Design review of a minibinder against adenine methyltransferase

The starting design is a 68-residue, three-helix minibinder that sits on a surface of adenine methyltransferase made mostly of loops. All structures and outcomes here are computed predictions, and none comes from an assay.

Target sequence: MPFPKKKYQIIYADPAWTFRTYSSKGQKRSAIRHYNTLSINDICNLPISDISDDNCTLFLWAIDTMLPEAFRVIEEWGFTYKTVGFTWVKQNINSDGYFTGMGYWTRCNPEQCLLATKGKPKRISKSVKQLVISKRQEHSKKPDIIRDNIVELCGDKTRIELFARQRVDGWDSWGDEI

Starting binder: QLNEYQQSRIFEDLAYDAYKEIDKEHPGKSKSERAAIARTRVHEIIAEIGYPDDDDLVADSIRDVFGL

Computed backbone of the complex, before any changes:
Amino acid sequence: MPFPKKKYQIIYADPAWTFRTYSSKGQKRSAIRHYNTLSINDICNLPISDISDDNCTLFLWAIDTMLPEAFRVIEEWGFTYKTVGFTWVKQNINSDGYFTGMGYWTRCNPEQCLLATKGKPKRISKSVKQLVISKRQEHSKKPDIIRDNIVELCGDKTRIELFARQRVDGWDSWGDEI
Amino acid sequence: QLNEYQQSRIFEDLAYDAYKEIDKEHPGKSKSERAAIARTRVHEIIAEIGYPDDDDLVADSIRDVFGL
């Protein structure tokens, strides 16, 4: 899928750092289907410079066990890491309490959305909170409120979601699942 | 090979998919009965693919998706 021929002031991305499962139905109950994941090199080599404005803010979801790779991706895309923009604390889908994942060494919960910049983009609001607590959804779908929080933080700027699972008003979208 | 984080994501996905399937297949059964069927199905799939099982994670994921 080719990138749009357009420059964006905001880029929001949730790469497939690991494979995703897809069950198949039939006489055999299920098989884990390896969803096409890009290698780290493939992600790094995406032509982000073709779609990034000279002043651009990047919001990049990462998983804890691959933070070093996420920092490499940020650098290879021409951005400078600044901070964790959002921390998503997952609540259970249909029961009370916080979700307890397996993780690595410790039982995990939160997911981090890293914030990085190119050039000198400016923040509009000083009141947007890093912490987002909400119910988890199927297949680690990220909270929809994050898009609203990004716009509140950065302003009504040209914006694209990479690796998008849905089309959302006000955002251009790129990804295999749309 | 998959680490424990990746395994957790797989089991969570399997639990959610089983929840959707069992809800359709057994609309007359209680929530607890459907959860038990779904739990068995998830363990069967894990065994079929030859993956190390984790009873606690499967139970937690099933309880969550069924709201128990």

Helix 1 supplies most of the contacts. Its Tyr5 rests against target Ile63 and Cys108, Asp13 hydrogen-bonds to target Thr21 and His139, and Tyr16 lies against target Glu138. Helix 2 meets target Ser30 and Ile32. On helix 3, Leu57 touches target Met102, while Asp60 and Asp64 form salt bridges with target Arg107 and Arg136, respectively.

Each round edits the best binder so far, called the reference. Edits carry forward only when their variant becomes the reference.

1. Changing tyrosine 19 to tryptophan and leucine 57 to methionine is predicted to improve binding. On helix 1, Tyr19 only grazes target Asn94, whereas the larger indole lies against both Ile93 and Asn94. Met57 keeps the contact with target Met102. The added ring surface may explain the gain, but the edits arrive together and the binder shifts, losing the hydrogen bond from Asp13 to target Thr21. This variant becomes the reference.

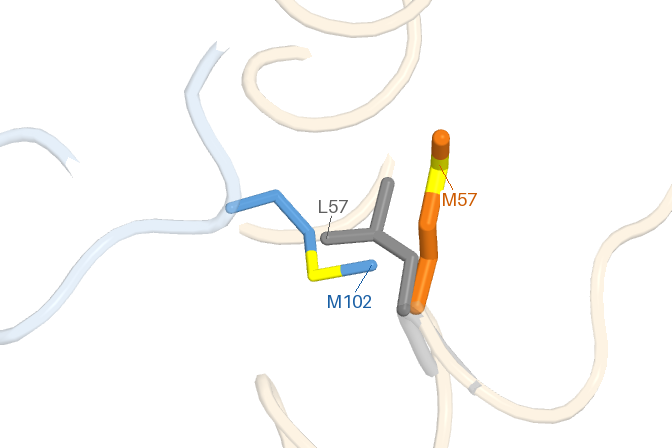
Leucine 57 to methionine beside target Met102, with the old side chain gray, the new one orange and the target blue. These views use one predicted model apiece and draw its polar contacts as dashes; a bond that most other predictions lack is treated as absent in the text.

2. Leucine 2 to valine, aspartate 13 to glutamate and aspartate 64 to methionine together make the binder far less potent in the prediction. In the reference, these positions touch target Phe19, His139 and Phe99, respectively, and Asp64 pairs with target Arg136. Methionine cannot keep that salt bridge, a plausible cost, but the variant has no reliable placement to inspect.

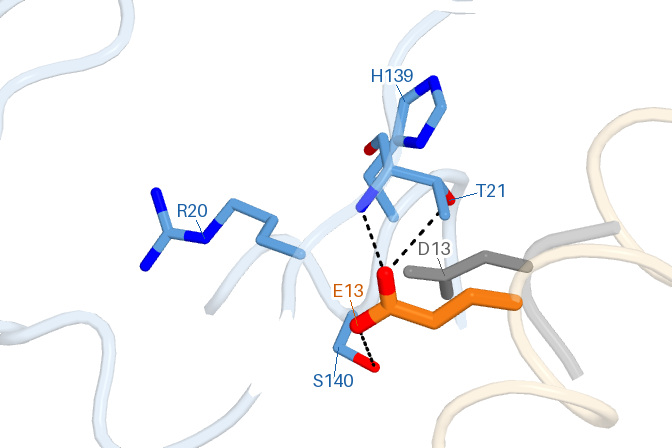
Aspartate 13 to glutamate near target Thr21, His139 and Ser140.

3. The variant with aspartate 13 to glutamine and methionine 57 to leucine shows a predicted loss of affinity. It puts a longer, neutral side chain at the position facing target His139 and restores the original residue beside target Met102. Its pose is uncertain, so contacts cannot apportion the loss.

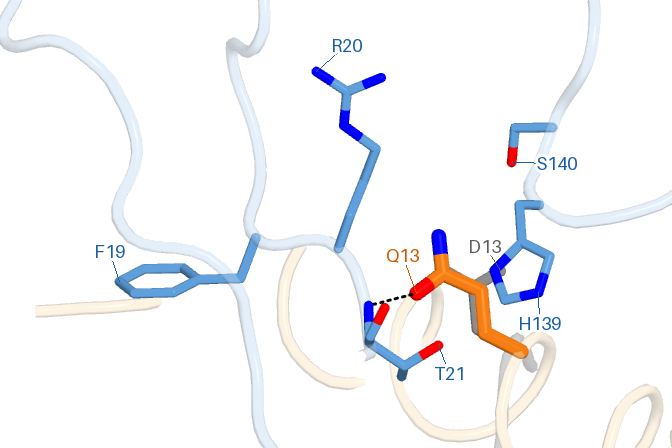
Aspartate 13 to glutamine near target Thr21, His139 and Ser140.

4. With isoleucine 10 to threonine, isoleucine 45 to tyrosine and glycine 67 to methionine in place, modelled binding is far weaker than for the reference. Ile10 and Ile45 make nonpolar contacts with target Phe19 and Ile32, while Gly67, near the binder's end, skims target Asn94 and Ser95. No dependable pose emerges. Threonine may be too polar for its patch, or tyrosine too bulky.

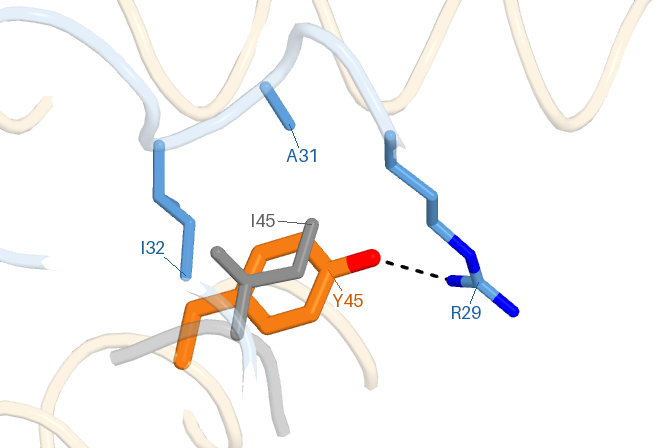
Isoleucine 45 to tyrosine near target Arg29, Ala31 and Ile32.

5. In the presence of asparagine 3 to leucine, tyrosine 16 to histidine and glycine 67 to threonine, predicted binding appears greatly diminished. The binder's Asn3 and Gly67 are marginal loop contacts, but its Tyr16 lies against target Ile93 and Glu138. A smaller ring may cover that surface less well, though the variant cannot be placed with confidence.

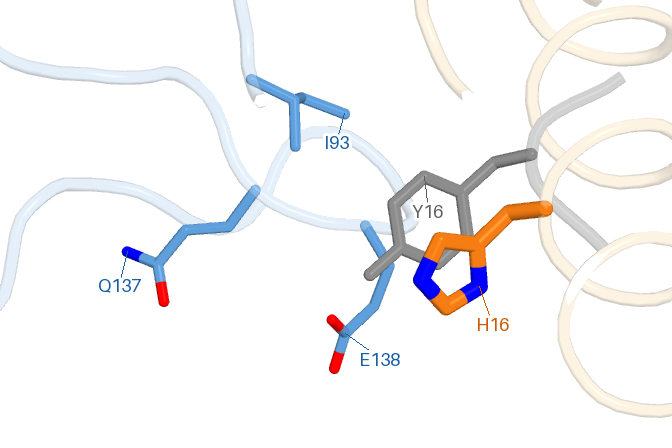
Tyrosine 16 to histidine near target Ile93, Gln137 and Glu138.

6. The short version for serine 8 to arginine and glutamate 48 to arginine: much worse binding is expected. Ser8 on helix 1 sits against target Met102, where arginine may not fit. Glu48 on helix 2 brushes target Arg29 and Ser30, so reversing its charge could add repulsion. Without a settled pose, both explanations remain conjecture.

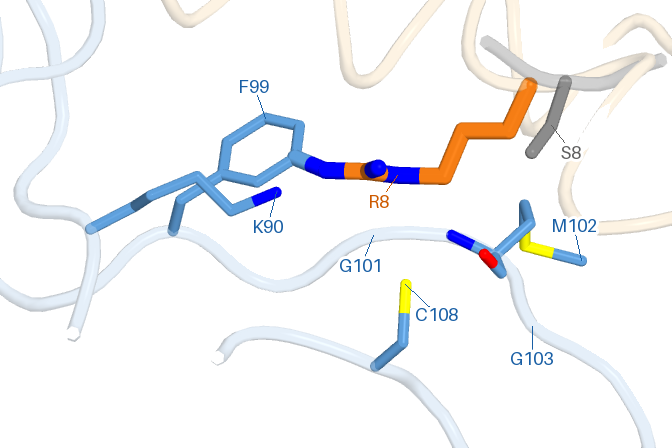
Serine 8 to arginine near target Lys90, Phe99 and Met102.

7. When introduced together, aspartate 13 to asparagine and leucine 14 to alanine are predicted to impair binding severely. The first removes a negative charge beside target His139 while keeping nearly the same shape, and the second trims a side chain resting on target Thr21. Either could matter, and the new contacts are unresolved.

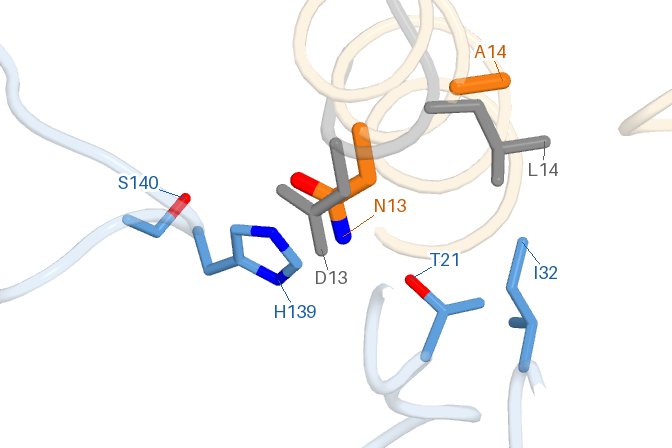
Aspartate 13 to asparagine and leucine 14 to alanine, laid onto the reference pose near target Thr21 and His139.

8. Aspartate 13 to glutamate, tyrosine 16 to tryptophan and arginine 41 to methionine are expected to render the binder far less potent than the reference. Arg41 on helix 2 has no stable partner, while the other edits enlarge side chains already touching target His139, Ile93 and Glu138. Crowding is possible, but there is no trustworthy pose to confirm it.

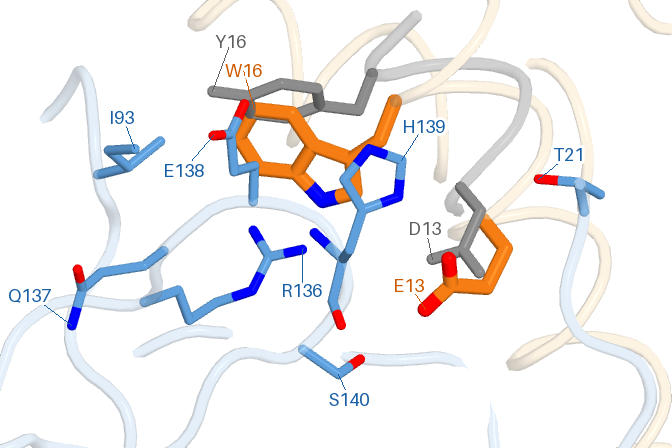
Tyrosine 16 to tryptophan and aspartate 13 to glutamate near target Ile93, Glu138 and His139.

9. The variant with leucine 14 to serine and valine 65 to glutamine shows a large predicted gain in affinity. Leu14 rests on target Thr21, whereas Ser14 only skims target Ala31. On helix 3, Gln65 keeps valine's backbone hydrogen bond to target Asn94. These local contacts explain little, but the binder also shifts: Gln7 reaches target Met102 and hydrogen-bonds to Tyr104, Arg9 settles against target Ser140, and Tyr5 leaves target Thr65, Gly103 and Cys108. The benefit may lie in this reseating of helix 1. This variant becomes the reference.

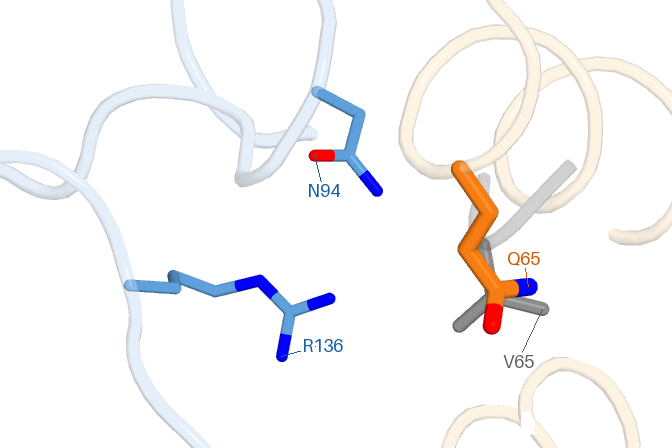
Valine 65 to glutamine near target Asn94 and Arg136.

10. With leucine 2 to valine, aspartate 13 to valine and glutamine 65 to glutamate in place, computed binding is far weaker. Val2 picks up target Tyr22, and Val13 still touches target His139. Glu65 trades the backbone bond to target Asn94 for contact with Asn92 and a salt bridge with Arg136. The binder's Arg9 and Glu12 gain salt bridges too, so the contacts do not readily explain the loss. Removing the carboxylate at position 13 may outweigh them.

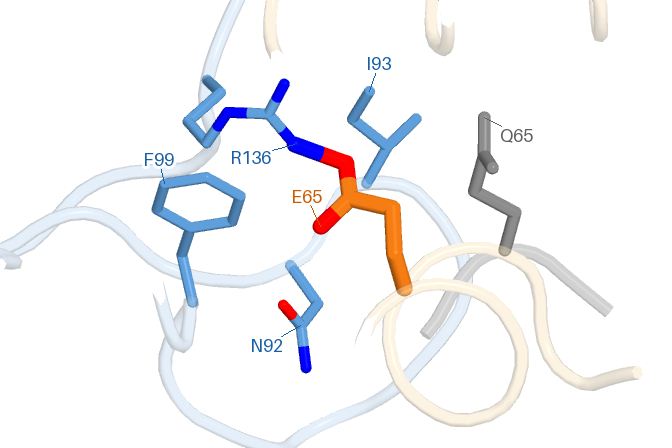
Glutamine 65 to glutamate near target Asn92, Phe99 and Arg136.

11. In the presence of glutamine 1 to arginine, glutamate 4 to leucine and tyrosine 16 to glutamate, modelled binding appears sharply diminished. Gln1 has no lasting contact, while Glu4 lies against target Thr65 and Tyr104. Glu16 would remove a ring from target Ile93 and bring a like charge toward target Glu138. That seems unfavorable, although the variant's placement is uncertain.

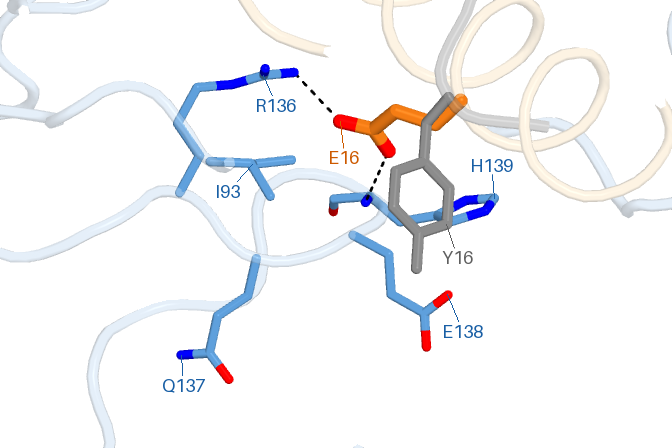
Tyrosine 16 to glutamate near target Ile93, Arg136 and Glu138.

12. The short version for aspartate 13 to asparagine and glutamine 65 to valine: much worse predicted binding. Val65 retains the backbone bond to target Asn94, but position 13 moves from target His139 to Ala31. As the binder shifts, Ser8 and Glu12 lose target Met102 and Phe99. Aspartate may help hold helix 1 in register, though the reversal at position 65 could also contribute.

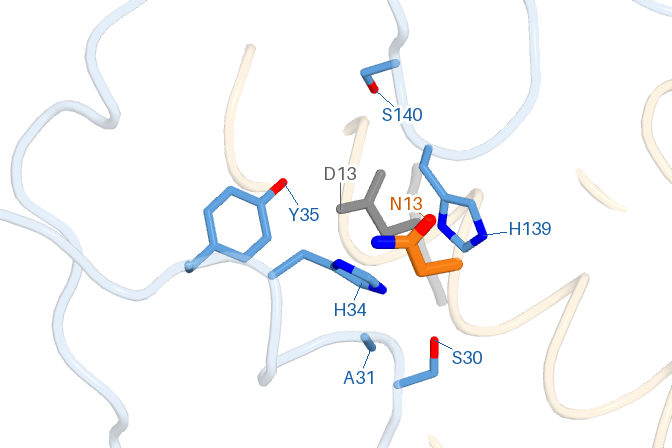
Aspartate 13 to asparagine near target Ala31, Tyr35 and His139.

13. Introducing arginine 41 to alanine, isoleucine 46 to leucine and methionine 57 to leucine improves predicted binding. Ala41 removes a positive charge close to target Arg29, and Leu46, also on helix 2, now just reaches target Met102. Leu57 touches target Gly101 and Arg107 as well as Met102. Reduced repulsion and broader packing are both plausible causes, although the same return to leucine accompanies a loss in round 3. This variant becomes the reference.

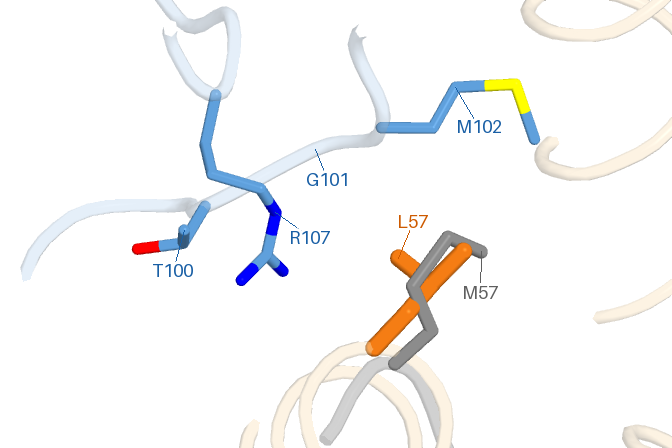
Methionine 57 to leucine near target Gly101, Met102 and Arg107.

14. Tyrosine 5 to tryptophan, serine 14 to asparagine and arginine 63 to leucine are predicted to leave the binder far less potent. Tyr5 nestles among target Trp17, Thr18, Ile63 and Met66. Tryptophan keeps only Ile63 and adds Phe19, suggesting that it fits this site differently. Position 14 stays peripheral, while Leu63 on helix 3 loses the backbone hydrogen bond to target Ser95, another possible cost.

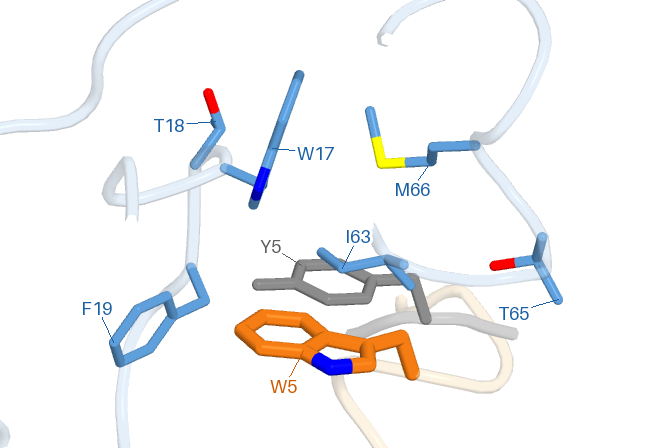
Tyrosine 5 to tryptophan among target Trp17, Phe19, Ile63 and Met66.

15. The variant with leucine 46 to isoleucine and tyrosine 51 to isoleucine shows a large predicted loss of affinity. Tyr51, in the loop after helix 2, lies against target Met102 and Tyr104 and hydrogen-bonds to the backbone of Gly103. Isoleucine, lacking both ring and hydroxyl, keeps only Met102. That probably matters more than losing the faint contact between position 46 and target Met102, but the edits are not separated.

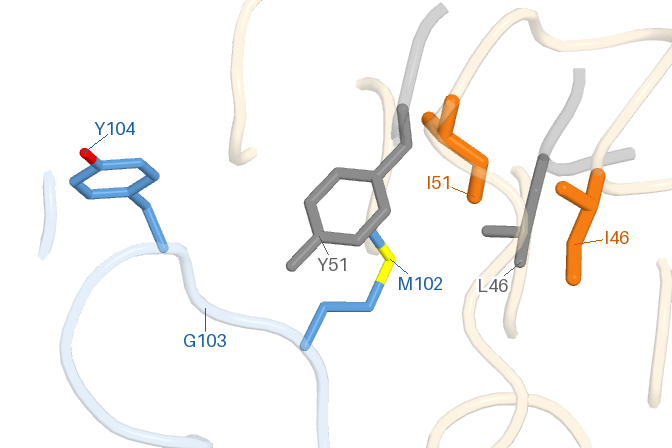
Tyrosine 51 to isoleucine and leucine 46 to isoleucine near target Met102, Gly103 and Tyr104.

16. With tyrosine 5 to isoleucine and aspartate 60 to tyrosine in place, predicted binding is about the same as for the reference. Ile5 keeps target Ile63 and Met66, exchanging Trp17 and Thr18 for Thr65. Tyr60 lies against target Thr100 and Arg107 without the former salt bridge. Both edits may be tolerated, or their effects may cancel. The reference stands.

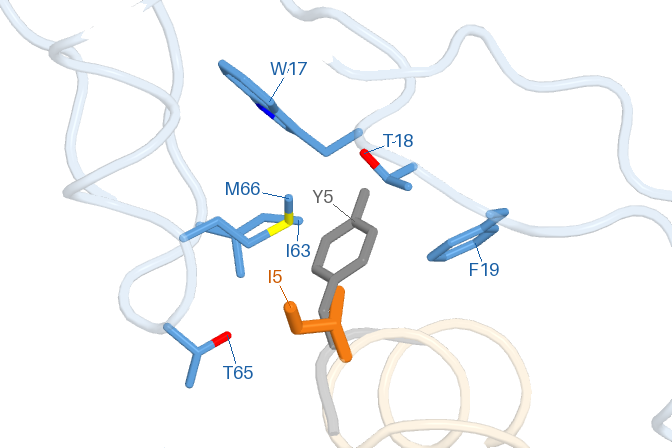
Tyrosine 5 to isoleucine among target Ile63, Thr65 and Met66.

17. In the presence of serine 8 to glutamate, tyrosine 16 to arginine and glutamate 48 to arginine, computed binding appears much diminished. Glu8 still touches target Met102, and Arg48 keeps target Ile32 while adding a hydrogen bond to Ser30. Arg16 pairs with target Glu138 but also approaches the positive Arg136. The binder shifts and Arg9 loses target Ser140, which, with the repulsion, may outweigh the new bonds.

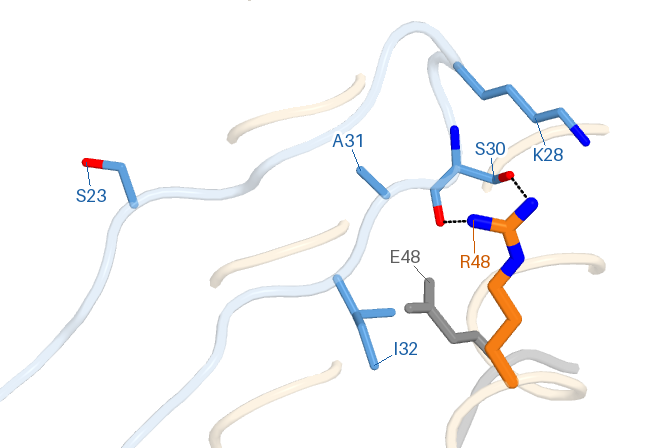
Glutamate 48 to arginine near target Ser30 and Ile32.

18. The short version for glutamate 21 to lysine, glutamate 44 to glutamine and aspartate 64 to asparagine: far worse binding is expected. Glu21 only brushes target Gly26 and Gln27, and neither Lys21 nor either residue at 44 holds a stable contact. Asn64 stays on target Asn92, Ile93 and Asn94 but loses the salt bridge with Arg136 and the backbone bond to Ser95. The missing charge is a likely cause, although all three edits make the binder less negative.

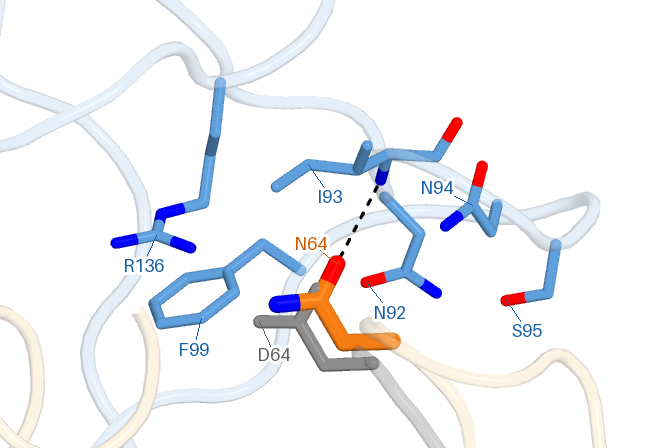
Aspartate 64 to asparagine near target Asn94, Ser95 and Arg136.

The best design overall comes from round 13 and is predicted to bind far better than the start, with a confidently modelled interface. It carries Ser14, Trp19, Ala41, Leu46 and Gln65, with position 57 back at leucine.

Final binder: QLNEYQQSRIFEDSAYDAWKEIDKEHPGKSKSERAAIARTAVHEILAEIGYPDDDDLVADSIRDQFGL

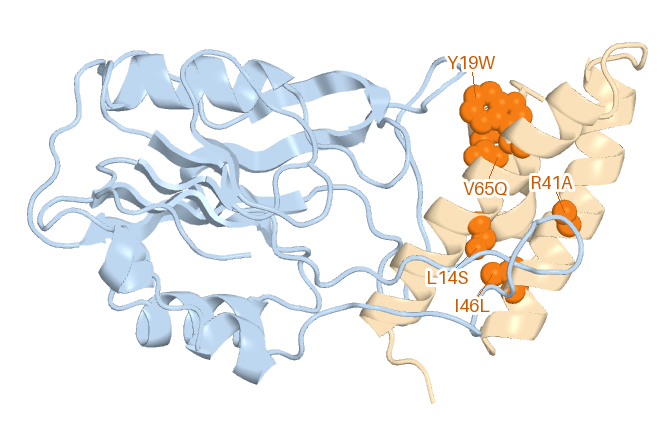
The final complex, with the target pale blue, the binder pale orange and side chains that differ from the start as orange spheres.

The predictions favor a binder anchored through helices 1 and 3 and the loop before helix 3, though every preference is inferred from combined edits. On helix 1, they favor aspartate at 13 beside target His139, tyrosine at 16 across target Ile93 and Glu138, and tryptophan at 19 over target Ile93 and Asn94. Small serines suit positions 8 and 14, Gln7 bonds to target Tyr104, and Arg9 engages target Glu111 and Ser140. Position 5 calls for hydrophobic surface against target Ile63 and Met66, from tyrosine or possibly isoleucine.

Around target Met102, the favored binder residues are Tyr51, with its ring and hydroxyl, and the aliphatic Leu57. At the end of helix 3, acidic Asp64 and neutral, polar Gln65 both engage target Asn94 and Arg136, while the salt bridge at position 60 looks more negotiable.

The predictions argue against replacing binder Asp13, Tyr16, Tyr51 or Asp64, putting long charged side chains at 8, or placing positive charge near target Arg29 or Arg136. Extra salt bridges alone do not ensure better predicted binding.